User: Here is a nanobody designed against a MafI family immunity protein. How does it sit on its target?

Starting design: EVQLVESGGGLVKPGGSLRLSCAASGFTLSSSVNFWFRQAPGKEREFVSAINKSGGTAYADSVKGRFTISRDNAKNSLYLQMNSLRAEDTAVYYCVTGVREGGPFIFYWGQGTLVTVSS

Target: MINQRIYDFGRKFSGRLENSVIDGALNYIDYGESALAFEILCDHLLEHDVVLDSKEYDEIMELISHLGLDPERPPFIHLADLRI

Predicted complex (target, then binder):
């Protein structure tokens, strides 16, 4: 389901982001704030200049769509800059 | 002036190991994202590994578990430990630094060091 997909996606960044940073974002899912959790995670990717491959970028775009978020709004509009 | 100078390339047998080094001058490596890229003859440049400002690391799937990126901030140097080398790892390896100022990465490339994995 969408919450599990957000959890699984966030966990992929273990080693690229500090676990406390990942946990801080993902904890919002437990309070019913899945869209906020995902937005915060994306903010952290930008803040820490975390490089993204094409598959990771595609997963982000799919999650944006499933959550009903606007891909042309920050932070999402900037994520293409991290793609290598 | 920004300079990246790679060393440690050479000829190695399959299953062997090499350690690549990159000395940076004119800037501080930890103020940017640092990369190893490689290019085999006739192929496009390929991402190998990255280490970000905070020390977080990323790896291409083809090298995960075999290669380890590291940075020594005191020496302003970047390293790639390459183990269990295969013929398909044969390439010129580039030390690269990437800087973002609210847009795409701007990359600064070293000259490269050749790694040949052959019987």
């Amino acid at each position: 389901m969408i919450n599990q997909r957000i959890y699984d996606f966030g966990r992929k960044f273990s080693g690229r982001l500090e676990n406390s940073v990942i946990d801080g974002a993902l904890n919002y899912i437990d309070y019913g704030e899945s869209a906020l959790a995902f937005e915060i995670l994306c903010d952290h990717l930008l803040e820490h200049d975390v490089v993204l491959d094409s598959k990771e970028y595609d997963e982000i775009m799919e999650l944006i769509s499933h959550l009903g978020l606007d891909p042309e709004r920050p932070p999402f509009i900037h994520l293409a800059d991290l793609r290598i | 002036e920004v300079q990246l100078v790679e060393s440690g390339g050479g000829l190695v047998k399959p299953g062997g190991s090499l350690r690549l080094s990159c000395a940076a001058s004119g800037f501080t490596l930890s103020s940017s994202v640092n990369f190893w890229f490689r290019q085999a003859p006739g192929k496009e440049r390929e991402f190998v590994s990255a280490i970000n400002k905070s020390g977080g690391t990323a790896y291409a799937d083809s090298v995960k578990g075999r290669f380890t990126i590291s940075r020594d901030n005191a020496k302003n140097s970047l390293y790639l430990q390459m183990n269990s080398l295969r013929a398909e790892d044969t390439a010129v390896y580039y030390c690269v630094t990437g800087v973002r100022e609210g847009g795409p990465f701007i990359f600064y490339w070293g000259q490269g060091t050749l790694v040949t994995v052959s019987s």

Reply: All structures and binding effects here are computed predictions, not measurements. Numbering runs sequentially along each chain and follows no antibody scheme.

The binder's Lys53 in CDR2 and Arg100 in CDR3 form salt bridges with target Asp49. Arg100 also pairs with target Asp81 and lies against Leu82. Binder Phe35, Phe47 and Phe105 gather around target Val51, while CDR2 hydrogen-bonds to the backbone of a target loop at Gly15 and Arg16. This is our first baseline, and any mutant that improves on the baseline takes its place.

User: Does replacing binder Arg100 with Phe tend to improve or spoil binding?

Reply: Arg100 to Phe is predicted to spoil it badly. The mutant cannot be placed reliably on the target. A phenyl ring might still cover target Leu82, but it has no charge to offer Asp49 or Asp81, which probably explains the loss.

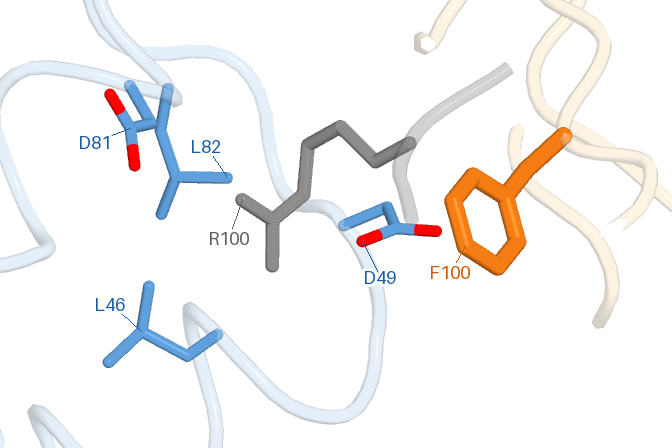
Arg100 to Phe is overlaid on the earlier pose, with the old side chain gray, the new one orange, and target Leu46, Asp49, Asp81 and Leu82 blue. These views use one predicted model apiece and draw its polar contacts as dashes; a bond that most other predictions lack is treated as absent in the text.

User: What would you expect Ala58 to Asn, in CDR2, to do to binding strength?

Reply: Probably strengthen it greatly. Both side chains rest against target Arg16, so the local contact explains little. Elsewhere, binder Phe105 gains a backbone hydrogen bond with target Asp81, and binder Val33 and Phe107 meet target Val51. Val33 leaves target Asp49, and binder Phe47 leaves target Val51 and Ile84. The benefit may come from this resettling. The Asn58 mutant becomes the baseline.

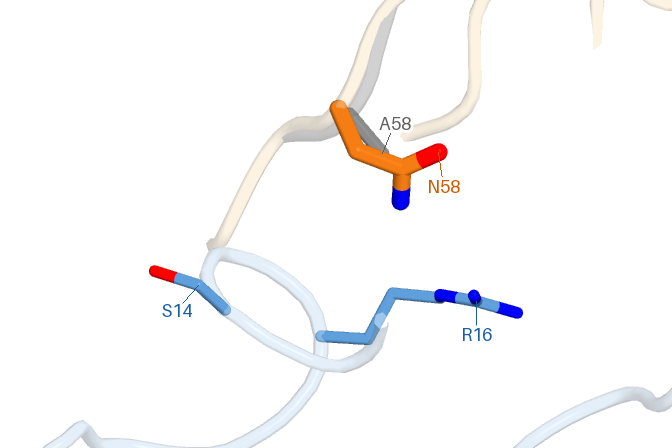
Ala58 to Asn is shown by target Ser14 and Arg16, with the old binder overlaid on the new pose.

User: Sort Phe105 to Asn into a bin: stronger binder, weaker binder or no change.

Reply: A much weaker binder, by prediction. This CDR3 ring lies against target Asp49, Val51 and Leu82, while its backbone bonds to Asp81. With Asn, no dependable binding arrangement emerges. A small polar amide likely cannot cover those nonpolar target side chains as the ring does.

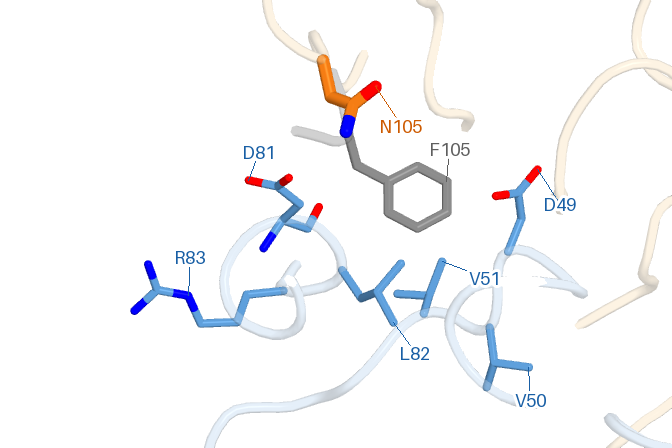
Phe105 to Asn is overlaid on the earlier pose among target Asp49, Val50, Val51, Asp81, Leu82 and Arg83.

User: Characterise the effect of Val33 to Asp, in CDR1.

Reply: Very unfavourable: modelled binding suffers. Val sits against target Val51, whereas Asp only grazes Val51 and Asp49. Binder Phe107 gains target Leu82, but binder Lys53 loses its salt bridge, and Asn52 and Asn58 lose their hold on target Arg16. A negative charge beside target Asp49 plausibly unsettles the area.

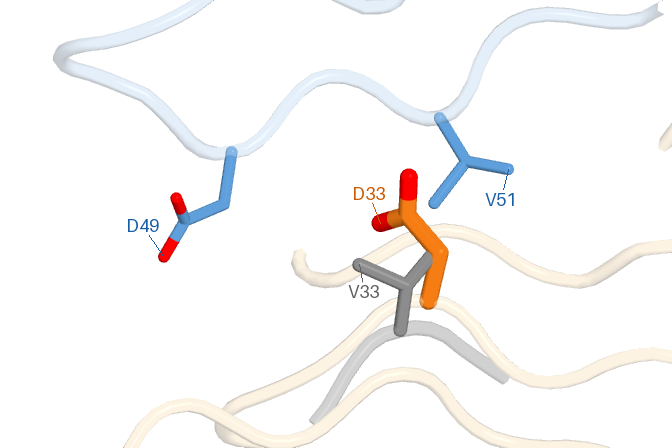
Val33 to Asp is shown beside target Asp49 and Val51.

User: Briefly, how does Asn58 to Met change binding?

Reply: It erodes predicted binding. The side chain trades target Arg16 for Val51, Leu52 and Asp53. Binder Phe35 and Phe47 reach target Ile84, and binder Asp61 pairs with target Lys55. However, binder Phe105 loses its backbone bond, and Phe107 leaves target Val51 and Arg83. The new contacts apparently do not repay the cost to CDR3.

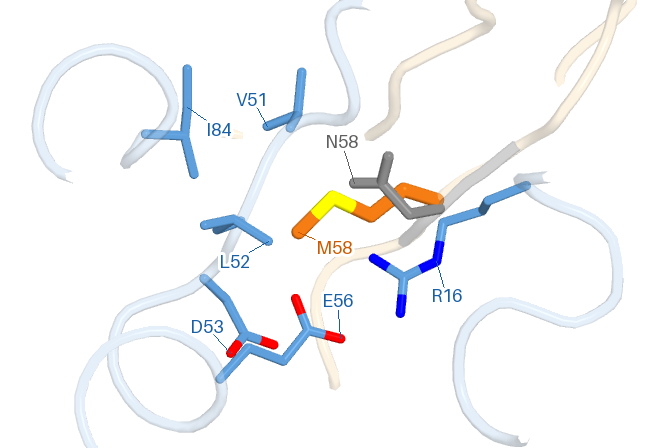
Asn58 to Met is shown with target Arg16, Val51, Leu52 and Asp53, the old binder overlaid on the new pose.

User: Do Gly56 to Thr, Asn58 to Asp and Phe105 to Ser together hold the target more firmly than the baseline does?

Reply: No, far less firmly in the prediction, which finds no convincing fit. In the baseline, Gly56 brushes target Gly15, Asn58 meets target Arg16, and Phe105 covers target Val51 and Leu82. Losing that ring again is a plausible cause, but the replacements cannot be separated.

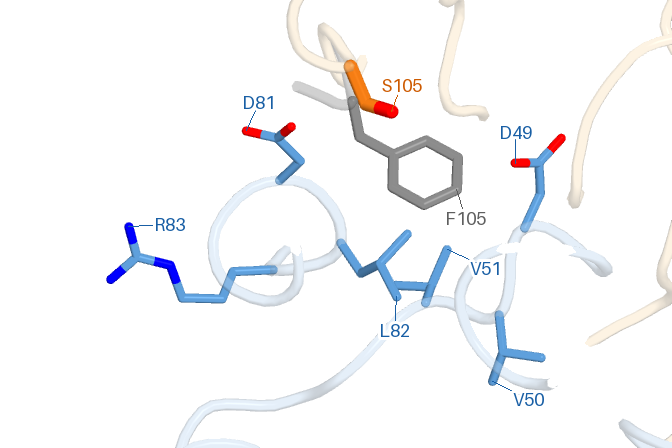
Phe105 to Ser is overlaid on the earlier pose near target Asp49, Val51, Asp81 and Leu82.

User: Does Asn58 to Ser with Gly98 to Ala tend to improve or spoil binding?

Reply: It is expected to spoil it severely. Ser58 still rests against target Arg16. In CDR3, Ala98 just reaches target Val51, where Gly had no lasting contact. These small differences do not explain so large a drop.

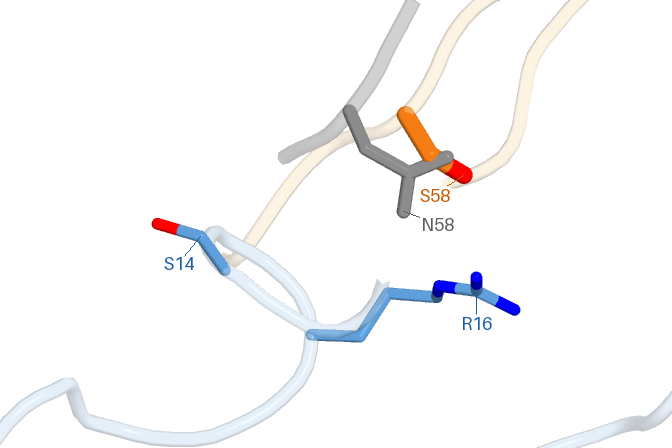
Asn58 to Ser is shown beside target Ser14 and Arg16.

User: What would you expect from Val33 to Gln combined with Asn58 to Ser and Gly98 to Ala?

Reply: Probably much weaker binding than the baseline's, as modelled. Gln33 exchanges nonpolar contact with target Val51 for a hydrogen bond to the Asp49 backbone, and binder Asn52 loses its bond to target Arg16. Ser58 and Ala98 sit as in the previous mutant. That pair already fares poorly, so Gln's own effect is unclear, but it brings no rescue.

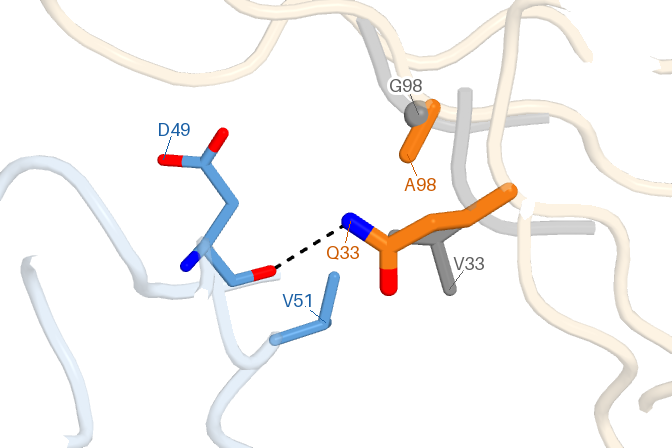
Val33 to Gln and Gly98 to Ala are shown with target Asp49 and Val51.

User: Which bin takes Val33 to Asn plus Phe107 to Leu: stronger, weaker or unchanged?

Reply: Far weaker, the prediction says, with no trustworthy placement. Both original residues touch target Val51, and Phe107 in CDR3 also spans target Arg83 and Ile84. Making one polar and the other smaller may strip too much cover from this patch, though either could dominate.

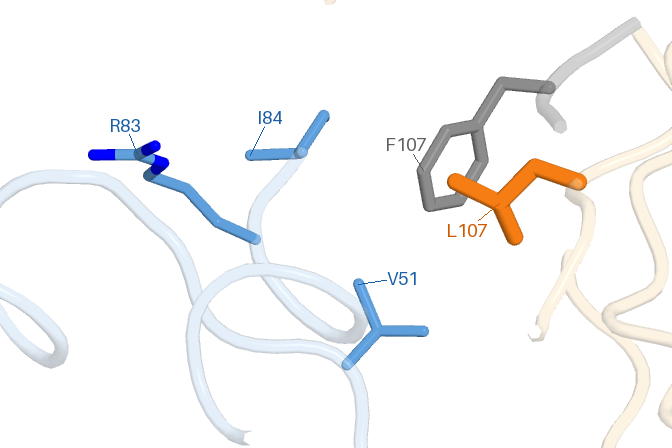
Phe107 to Leu is shown with target Val51, Arg83 and Ile84.

User: How would you characterise Lys53 to Tyr?

Reply: Unfavourable: computed binding suffers. Tyr still lies against target Asp49, but a hydrogen bond replaces the salt bridge, and binder Asn52 loses its bond to target Arg16. A neutral hydroxyl seems a poorer partner for this carboxylate than a positive amine.

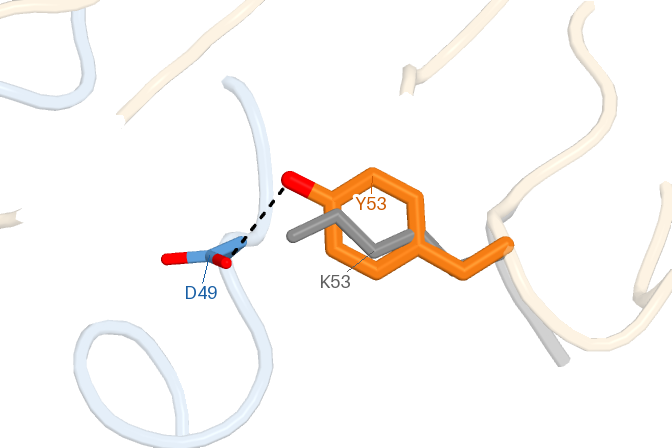
Lys53 to Tyr is shown beside target Asp49.

User: What do Arg100 to Tyr, Gly103 to Lys and Phe107 to Tyr do together?

Reply: They sharply erode predicted binding, leaving no well-defined complex. These CDR3 replacements remove a salt bridge to target Asp49, add bulk where Gly103 skims target Asp81, and put a hydroxyl on the ring beside target Val51. Blame cannot be apportioned, but a positive charge at 103 does not offset the other changes.

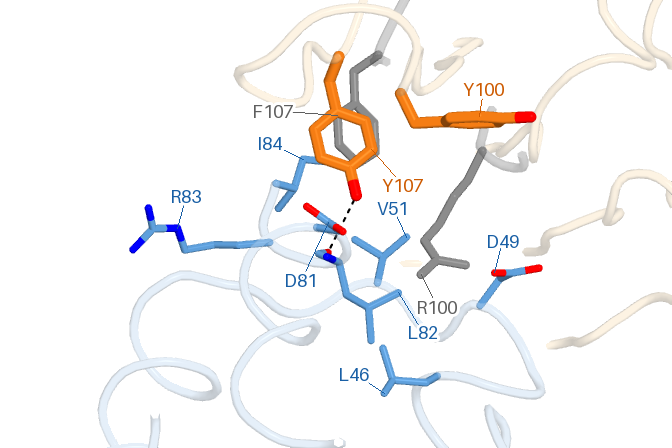
Phe107 to Tyr and Arg100 to Tyr are shown near target Asp49, Val51, Asp81, Leu82, Arg83 and Ile84.

User: Is the target held more firmly with Asn52 to Ser, Gly56 to Leu and Gly98 to Ala?

Reply: Yes, more firmly, as predicted. Where Gly56 only brushes target Gly15, Leu lies along Gly15, Arg16, Leu17 and Glu18. Binder Ser52 gives up the hydrogen bond to target Arg16, and Ala98 grazes target Val51. Binder Asn58 shifts from target Arg16 to bond with the Gly15 backbone, and binder Phe105 adds target Val50. Leu's broader cover of the loop is an appealing explanation, though it is not isolated. All three replacements enter the baseline.

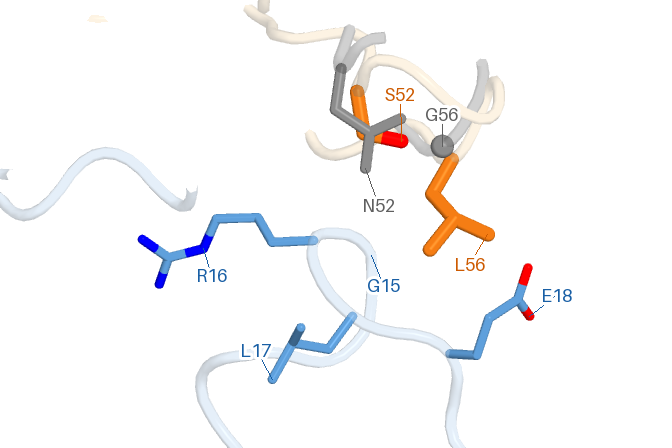
Gly56 to Leu and Asn52 to Ser are shown along target Gly15, Arg16, Leu17 and Glu18.

User: Do Ala98 to Trp, Arg100 to Thr and Gly103 to Tyr tend to improve or spoil binding?

Reply: They are predicted to spoil it badly, and no reliable pose remains. The baseline's Arg100 pairs with target Asp49, bonds to the Leu46 backbone and rests on Leu82. Thr lacks both its reach and its charge. Large rings at 98 and 103, where contact with target Val51 and Asp81 is faint, may also crowd CDR3.

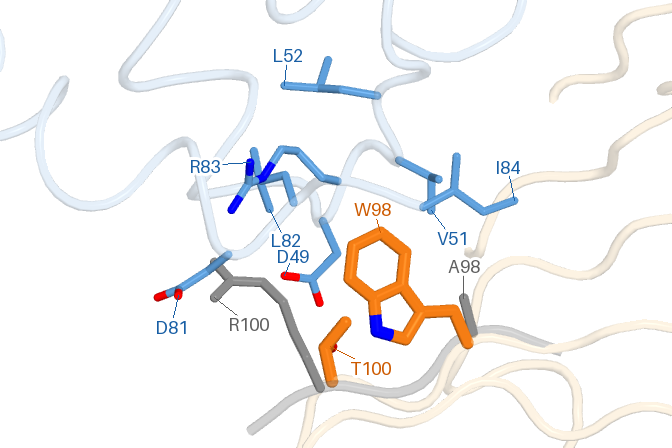
Arg100 to Thr and Ala98 to Trp are overlaid on the earlier pose near target Asp49, Val51, Asp81 and Leu82.

User: What, if anything, should Ser52 to Asn do to binding strength?

Reply: Probably nothing, since predicted binding is about the same. Asn restores the hydrogen bond to the backbone of target Arg16, which Ser hardly reaches, and binder Lys53 sits more snugly against target Asp49. That bond seems dispensable here, perhaps because it merely replaces bonds to water. The earlier gain therefore more likely comes from Leu56, Ala98 or both. The baseline keeps Ser52.

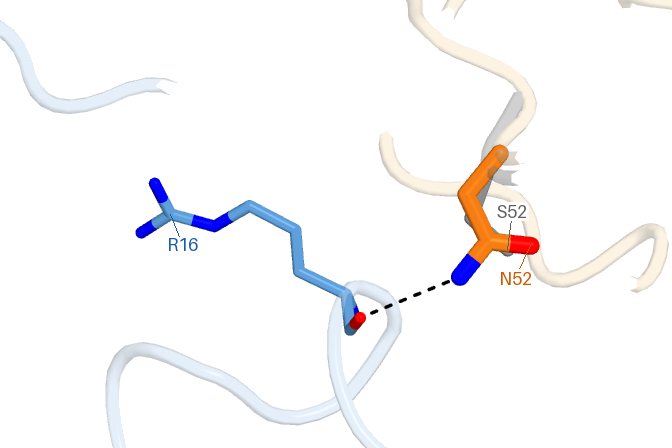
Ser52 to Asn is shown beside target Arg16.

User: Sort Phe35 to Met with Ala98 to Gly: stronger binder, weaker binder or no change?

Reply: A stronger binder, by prediction. In CDR1, Met35 meets target Ile84 where Phe meets Val51. Gly98 drops Ala's faint touch on target Val51, and binder Asn58 regains target Arg16. Flexible Met may fit this nonpolar patch better, or Gly may ease CDR3 into place, and neither is tested alone. Both are carried forward.

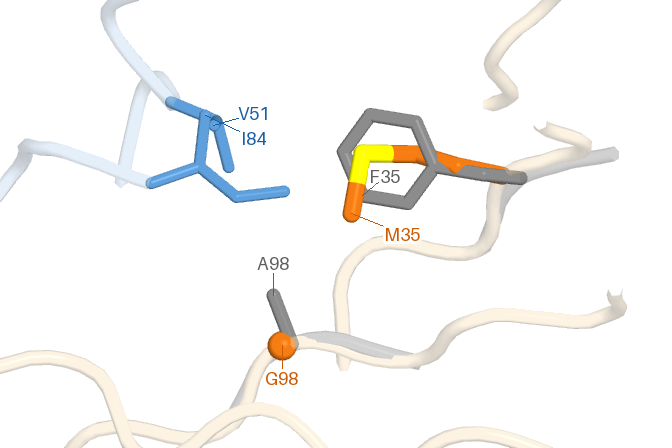
Phe35 to Met and Ala98 to Gly are shown with target Val51 and Ile84.

User: Characterise Arg100 to Glu together with Phe107 to Leu.

Reply: Strongly unfavourable: predicted binding suffers, and the mutant has no credible docked position. Glu would put negative charge where Arg pairs with target Asp49, and Leu offers less surface than Phe to target Val51, Arg83 and Ile84. Both may contribute, and the baseline stands.

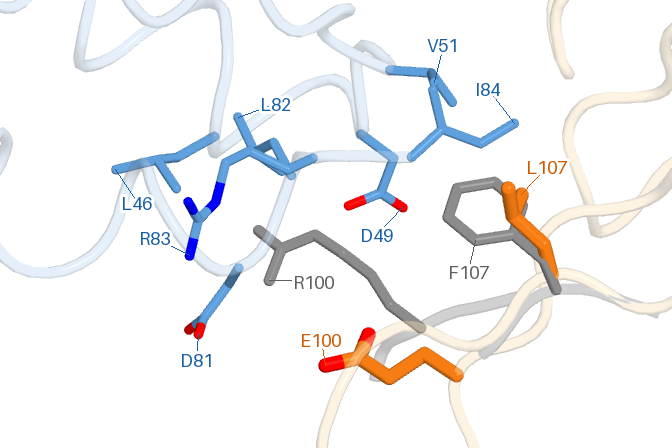
Arg100 to Glu and Phe107 to Leu are overlaid on the earlier pose near target Leu46, Asp49, Val51, Leu82, Arg83 and Ile84.

User: Which design comes out best overall?

Reply: The one carrying Phe35 to Met, Asn52 to Ser, Gly56 to Leu and Ala58 to Asn. It is predicted to bind far better than the start, and its interface is modelled with confidence.

Final design: EVQLVESGGGLVKPGGSLRLSCAASGFTLSSSVNMWFRQAPGKEREFVSAISKSGLTNYADSVKGRFTISRDNAKNSLYLQMNSLRAEDTAVYYCVTGVREGGPFIFYWGQGTLVTVSS

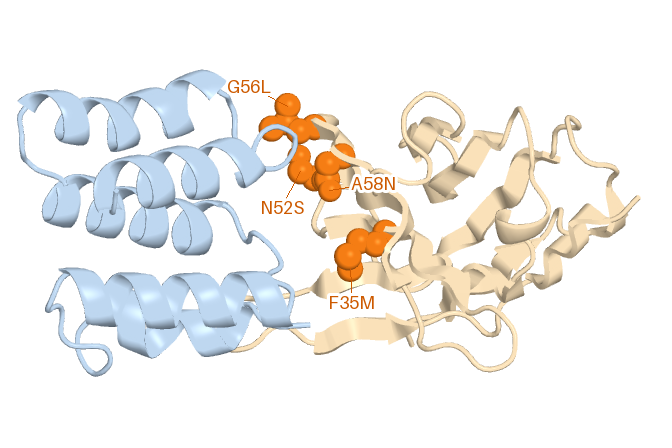
The final complex has the target pale blue, the binder pale orange, and side chains that differ from the start as orange spheres.

User: So what does this target want from a binder?

Reply: The predictions favour positive charge around target Asp49, supplied by binder Arg100 and Lys53. Over target Val51, Leu82 and Ile84 they favour nonpolar cover from binder Phe105, Phe107, Val33 and Met35, with framework Phe37 alongside. Along the target loop from Gly15 to Glu18, they favour Asn at binder position 58, over Ala or Met, and Leu at 56. Position 52 accepts either Ser or Asn. The support for Met35, Leu56 and Phe107 comes only from combined replacements, so it is less certain.

They argue against removing the charge at 100 or 53, putting an acid at 33 near target Asp49, or swapping the ring at 105 for a small polar side chain. They also caution against choosing a residue merely because it adds a hydrogen bond, since the fit of the whole interface seems to matter more.